Designing a nanobody against a PTS sugar transporter subunit IIA

A methionine stands out on a loop of the target, PTS sugar transporter subunit IIA from Calditrichota, offering a flexible, oily side chain in a site that also holds arginine, lysine and histidine. The binder is a 124-residue nanobody.

Target sequence: MRLTDVLKKELVDISLKGTTRDNCIKELISKLKSAEGIKNSNSIFDAVLEREKIMTTGVGNGIAIPHCKHTDSPKFSVCLGINSDGVDFQSIDKKPVNIIFLLVGPENNPGLHIKLLSRISRLMSNEELRGQLLACKSAEEAFNFIQEEENYFFEID

Starting nanobody: QVQLVESGGGLVQTGDSLRLSCAASGRTFSRLSMGWFRQAPGKERELVAAIYAISGGAYYADFAKGRFTISRDNAKNMLYLRMSSLKPEDTAVYYCAAVDTVFFDSDYEAIEYWGQGTQVTVSS

The two are predicted to dock like this:
């Protein structure tokens, strides 16, 4: 499974409006609800926040990967949000977050959950890709940059 | 596949310092997020500290802040935990752990690689 199998153009928001961590996560969950028809978005939001309280997903370099496993998410879904102004995730490098990947999936497949997180990690270690995402003018452009980088990565590995 | 081997545990007195080492073998050490867990008798395993592959940033549990320092040496494939101002409640088996992802989660059955553990005993 590729990241671009579960991240669709409709799940990309290059202009998140939230000024706080929680509001940015809520925006992404709302986008997920609209695109995927998830009914219990409030309980998914609560699960993501509870996970974030355990240990920040602001992993540094402007990246956060809020995520949860939830019975109300029978399929894996990934949303991408970009906030050019930066948002405080209490990141481990103490810098603001500009690129947010929300990952939600079922509780019964933790192995695939970890593989998707690992994919996001590998892609986000590429400084050039991070810069391209921050400069994007459309959701389609952002999706294409991710898809192109994943195709190259997949071909090498 | 990654193999993790801890060393440096032992018996120390309250207030002492100790450095734990974790030697990693296998491929792609620099891509791993790594950390230390501990487990006291009769208690659940808990996260002590982690260091993230993507940023090199470190996370510390509240009880470790100010007393413990996590570090890594990618050239030697080593992870370290320097522990100072040790207390009897720090007595536990300390485990090296690793996962191939951008972050380290304290509560995951999905931790991919575990060491066998090294005993630290702090006497009063």

All structures and binding changes here are computed predictions, not observations. Numbering runs sequentially along each chain, without an antibody scheme. Each round makes substitutions in the template, the best design so far, and is compared with it.

1. Q: What happens on changing the binder's Tyr59 to Leu in CDR2? A: The variant scores below the template. Tyr59 rests against the target's Met55, but with leucine the nanobody cannot be placed reliably. A broad ring may cover the methionine better, though that is only an inference.

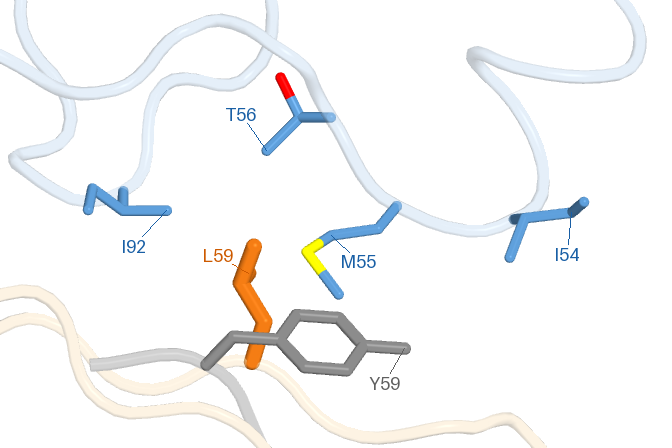
Tyr59 to Leu near the target's Met55 and Ile92, with the old side chain gray, the new one orange and target residues blue. Dashes in these pictures mark polar contacts in a single prediction; the description keeps to bonds found in a majority of the models.

2. Q: How do Gly57 to Tyr in CDR2, with Val99 to Phe and Val102 to Ser in CDR3, fare? A: They rank lower, and the binding position becomes uncertain. In the template, Gly57 and Val99 only graze the target's Ile92 and Ile114, while Val102 nestles against its Val59, Ile65 and Ser121. Added bulk or the loss of valine's hydrophobic contact could be responsible.

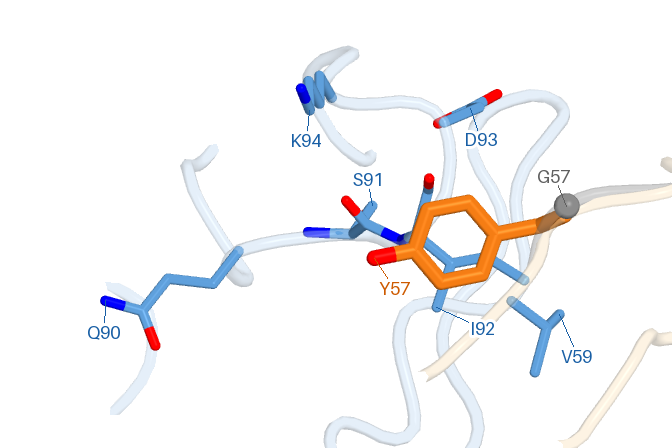
Gly57 to Tyr, overlaid on the template's pose, near the target's Val59 and Ile92.

3. Q: What about Ile54 to Leu and Gly57 to Lys in CDR2, with Ala110 to Leu in CDR3? A: This variant scores far above the template and replaces it. Leu110 extends alanine's contact with the target's Ile114 to Pro110 and His113, and Lys57 lies against the target's Ile92. Leu54 touches the target's Asn61 but gives up Val59, Ile63 and Met124. The binder's Asp105 also gains a hydrogen bond to His67, and its Glu109 a salt bridge to Lys69. Fuller hydrophobic coverage may help, but no substitution can be credited alone.

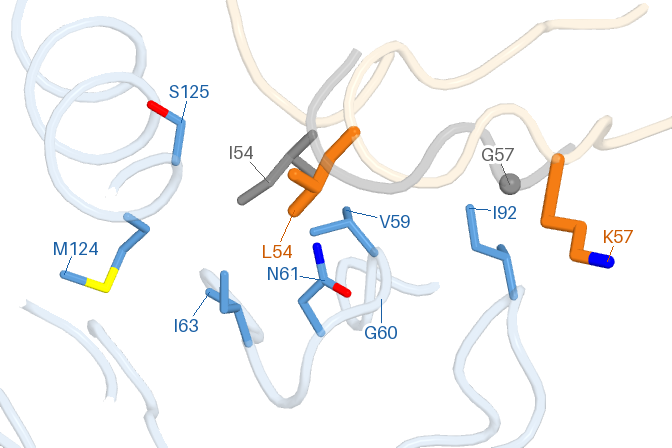
Ile54 to Leu and Gly57 to Lys near the target's Val59, Asn61 and Ile92.

4. Q: Does Tyr52 to Trp in CDR2 make a difference? A: It is predicted to be harmless but no better, so tyrosine stays. Tryptophan keeps the contacts with the target's Met55, Val59 and Ile92 and adds Thr56. Either ring seems to suit this mostly nonpolar surface.

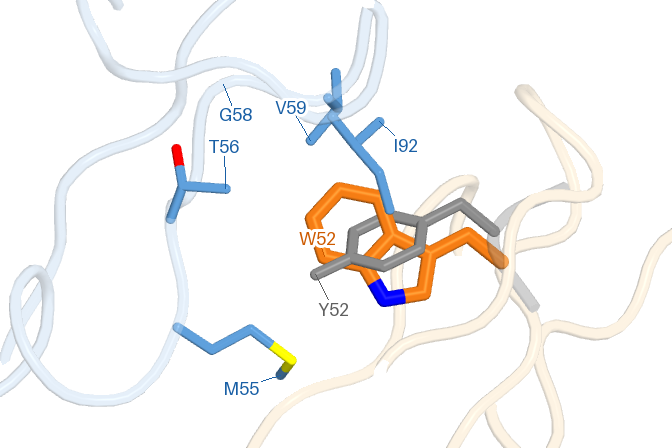
Tyr52 to Trp beside the target's Met55, Thr56, Val59 and Ile92.

5. Q: What if CDR2 reverts from Leu54 to Ile? A: The two rank about level, and leucine remains. Both isomers lean on the target's Asn61. This suggests that the gain in round 3 comes mainly from Lys57, Leu110 or both.

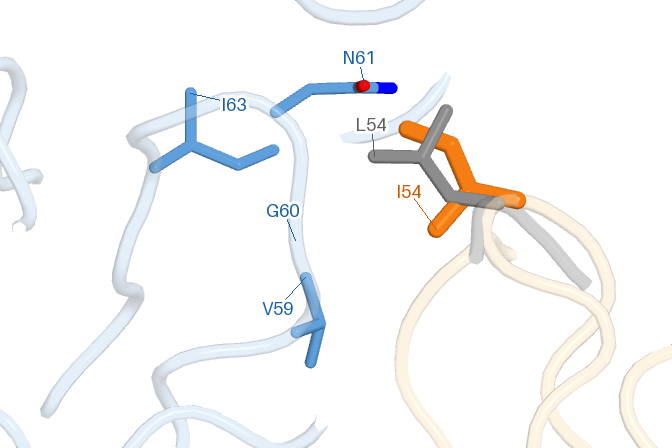
Leu54 to Ile near the target's Val59 and Asn61.

6. Q: What follows from Asp107 to Gln in CDR3? A: The variant underperforms in silico. Aspartate forms a salt bridge with the target's Lys69, whereas neutral glutamine lies against Arg51 instead. That contact apparently cannot make up for the lost charge pair.

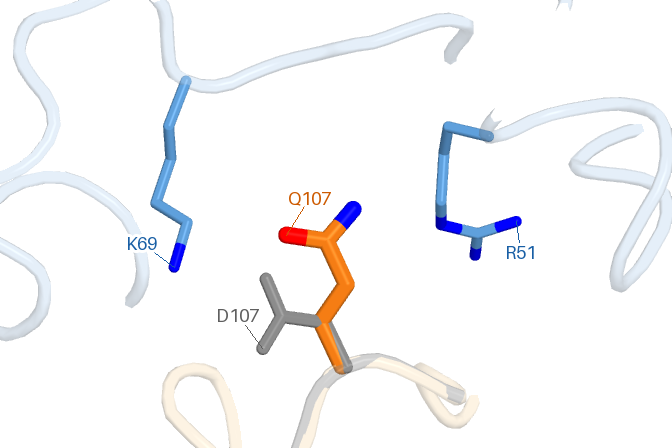
Asp107 to Gln with the target's Arg51 and Lys69.

7. Q: How does CDR3 respond to Asp100 to Leu, Phe103 to His and Phe104 to Leu? A: The trio scores far below the template. Phe103 reaches the target's Val59, Ile65, His67 and Leu117, but the smaller, more polar histidine retains only Val59. Leu104 merely brushes the target's Met55, which phenylalanine covered, while Leu100 preserves the backbone hydrogen bond to Ser118. Lost hydrophobic contact is a plausible cause, though the effects are entangled.

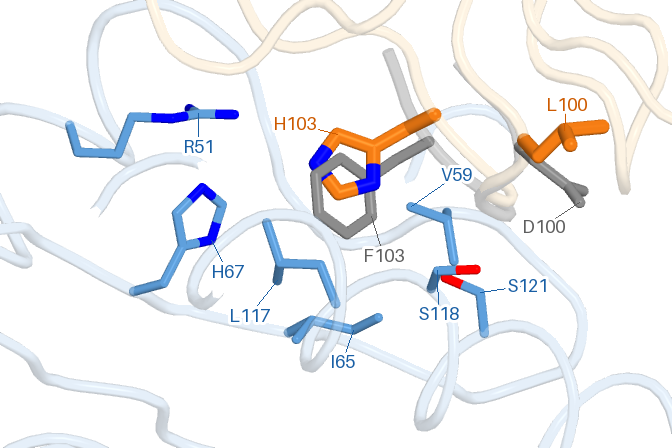
Phe103 to His and Asp100 to Leu near the target's Val59, Ile65, His67, Leu117 and Ser118.

8. Q: And Tyr52 to Trp in CDR2, with Asp100 to Glu and Phe103 to Glu in CDR3? A: Together they are predicted to be very harmful. Glu103 pairs with the target's Arg51 and touches Thr57 and Val59, but abandons Ile65, His67 and Leu117. Trp52 loses the target's Val59, and Glu100 holds the backbone bond to Ser118. Since Trp52 alone is tolerated, suspicion falls on the glutamates, especially the one replacing a ring in a hydrophobic patch.

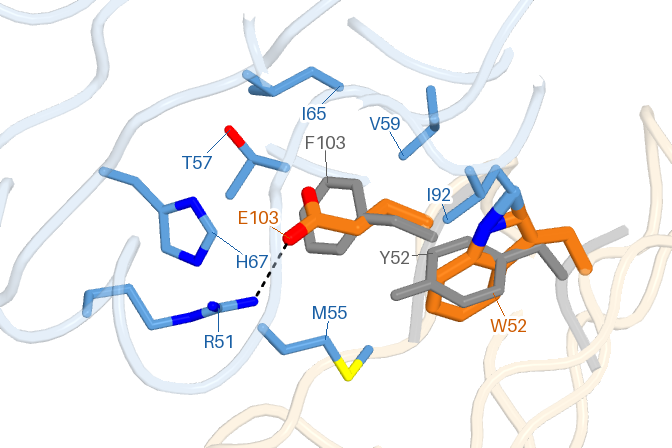
Phe103 to Glu and Tyr52 to Trp near the target's Arg51, Met55, Val59 and Ile65.

9. Q: Where does Thr101 to Ser in CDR3 land? A: It scores about even with the template, which keeps threonine. Serine trades contact with the target's Leu117 and Ser118 for a hydrogen bond to Ser121, and the binder's Phe103 swaps Ile65 for Thr57. The exchanges seem to cancel.

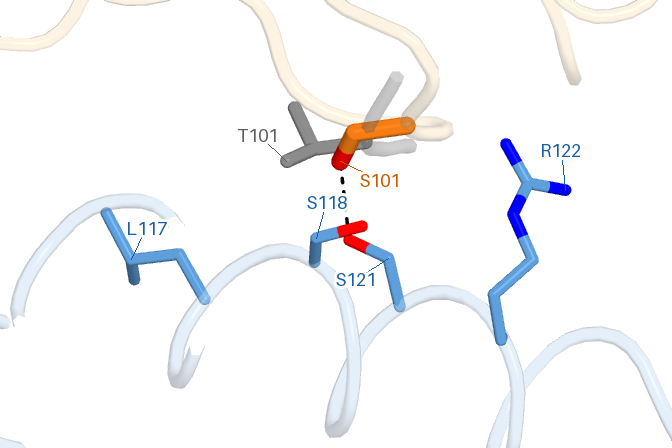
Thr101 to Ser beside the target's Leu117, Ser118 and Ser121.

10. Q: What does Ala50 to Ile in CDR2 do? A: It ranks lower. Isoleucine presses against the target's Met55, which alanine hardly reaches, but the binder's Leu47 and Tyr52 lose that methionine, and its Thr101 loses Leu117. The larger side chain probably displaces useful neighbors.

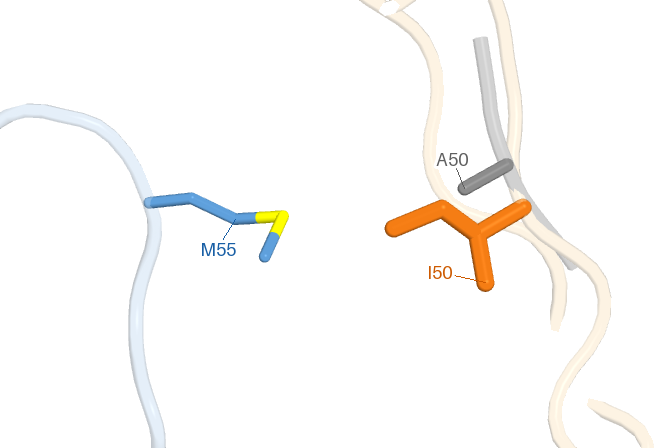
Ala50 to Ile next to the target's Met55.

11. Q: What is the effect of Asp107 to Gly in CDR3? A: The variant heavily underperforms in silico. The salt bridge to the target's Lys69 disappears, and glycine makes no lasting contact. Both neutral replacements thus point to the value of the charge, and glycine may also loosen the loop.

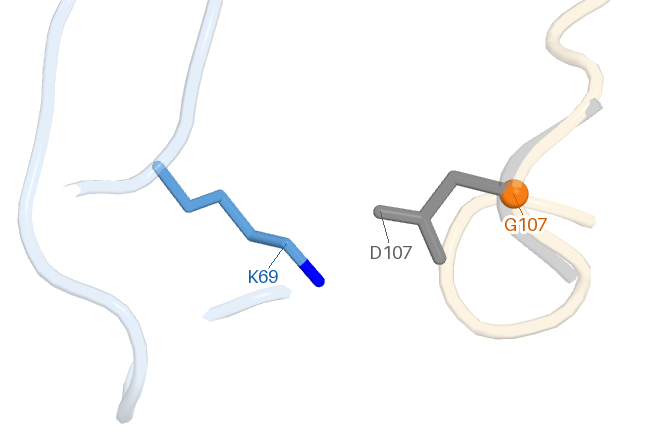
Asp107 to Gly near the target's Lys69.

12. Q: How does Ser106 to Pro in CDR3 turn out? A: It outperforms the template in silico and takes its place. Serine touches only the target's Met55, while proline also meets Arg51 and Ile54. The binder's Leu54 picks up Val59 and Gly60, and its Leu110 reaches Lys69. Proline's ring likely supplies nonpolar surface and steadies the loop.

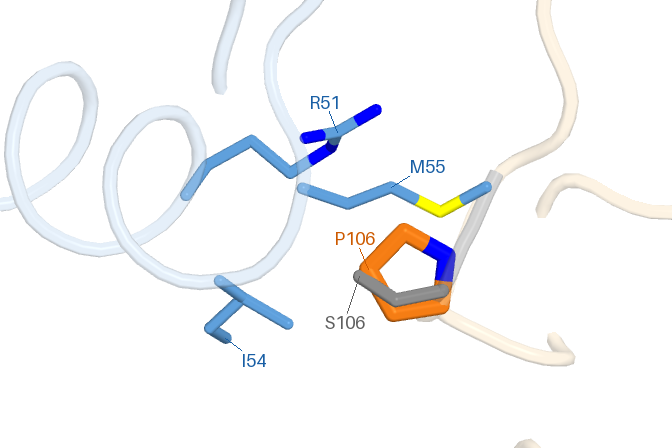
Ser106 to Pro against the target's Arg51, Ile54 and Met55.

13. Q: What comes of Tyr52 to Glu, Leu54 to Ile and Ser55 to Arg, all in CDR2? A: The set ranks far lower. Glu52 loses the target's Val59 and only skims Met55 and Ile92, and Ile54 drifts from Val59, Gly60 and Asn61. Arg55 keeps serine's contact with the target's Ile92 and adds Asp93. Replacing a ring with a charge is the likeliest cause, but it is not tested alone.

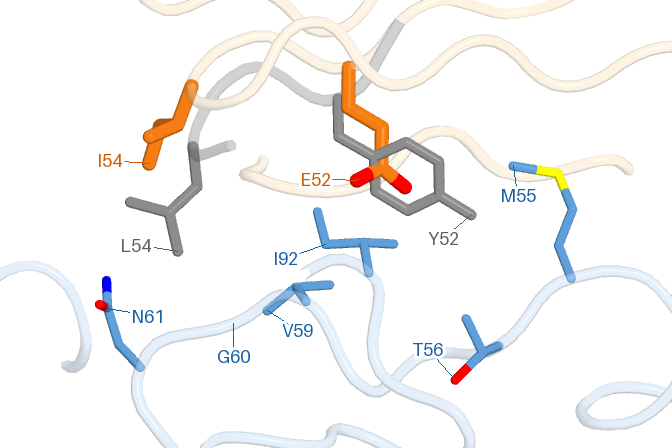
Tyr52 to Glu and Leu54 to Ile near the target's Met55, Val59, Asn61 and Ile92.

14. Q: What does Asp100 to Leu in CDR3 do by itself? A: It is predicted to be harmful. In this template, Asp100 makes backbone hydrogen bonds with the target's Ser118 and Arg122 and a salt bridge with Arg122. Leucine retains only the Ser118 bond, suggesting that the negative charge matters.

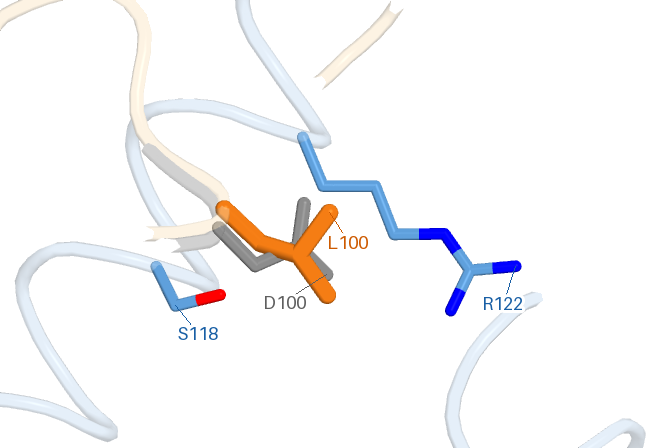
Asp100 to Leu beside the target's Ser118 and Arg122.

15. Q: And Asp100 to Thr? A: This also scores below the template. Threonine loses the target's Arg122 and scarcely meets Ser118, while the binder's Leu54 lets go of Val59 and Gly60. Polarity without charge appears insufficient.

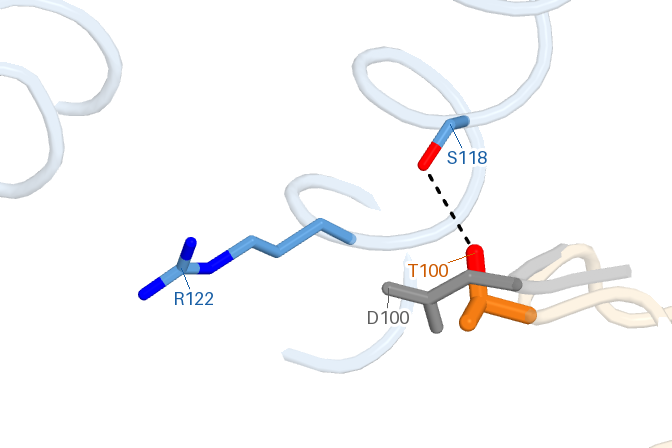
Asp100 to Thr beside the target's Ser118 and Arg122.

16. Q: What about Ala53 to Val in CDR2? A: It is predicted to be helpful and is carried forward. Neither residue has a lasting target contact, although the binder's neighboring Tyr52 now reaches Thr56. Valine may adjust the loop's shape, but the contacts do not fully explain the gain.

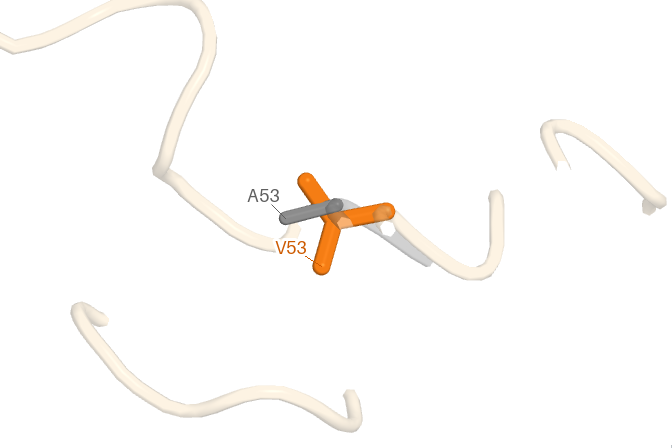
Ala53 to Val, with no target residue near enough to draw.

The design from round 16 is the best overall. It ranks far higher than the start, and its interface is modelled with confidence. It carries Ala53 to Val, Ile54 to Leu, Gly57 to Lys, Ser106 to Pro and Ala110 to Leu.

Final nanobody: QVQLVESGGGLVQTGDSLRLSCAASGRTFSRLSMGWFRQAPGKERELVAAIYVLSGKAYYADFAKGRFTISRDNAKNMLYLRMSSLKPEDTAVYYCAAVDTVFFDPDYELIEYWGQGTQVTVSS

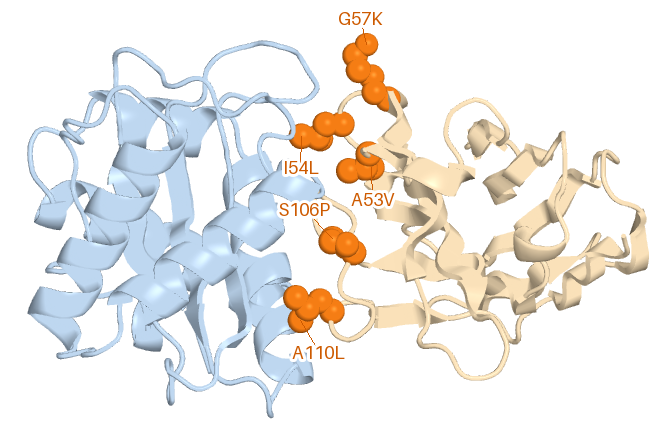
The final complex, with the target pale blue, the binder pale orange and side chains that differ from the start as orange spheres.

The predictions favor a binder that covers this target's hydrophobic surface and answers its positive charges. Aromatic rings at binder positions 52 and 59 suit the target's Met55, while Val102 and Phe103 cover the patch around its Val59, although those two are changed only in combinations. Pro106 fits against the target's Arg51, Ile54 and Met55, Leu110 against its Ile114, and Lys57 against its Ile92. Val53 appears to help indirectly.

Acidic side chains are favored in CDR3, where Asp105 faces the target's Arg51, and Asp107 and Glu109 face Lys69. Aspartate is also preferred at binder position 100, although its salt bridge to Arg122 is absent from the final model. Positions 54 and 101 tolerate the conservative swaps tried. The predictions argue against neutralizing Asp100 or Asp107, adding bulk at position 50, and trading the interface's aromatic rings for smaller or charged side chains.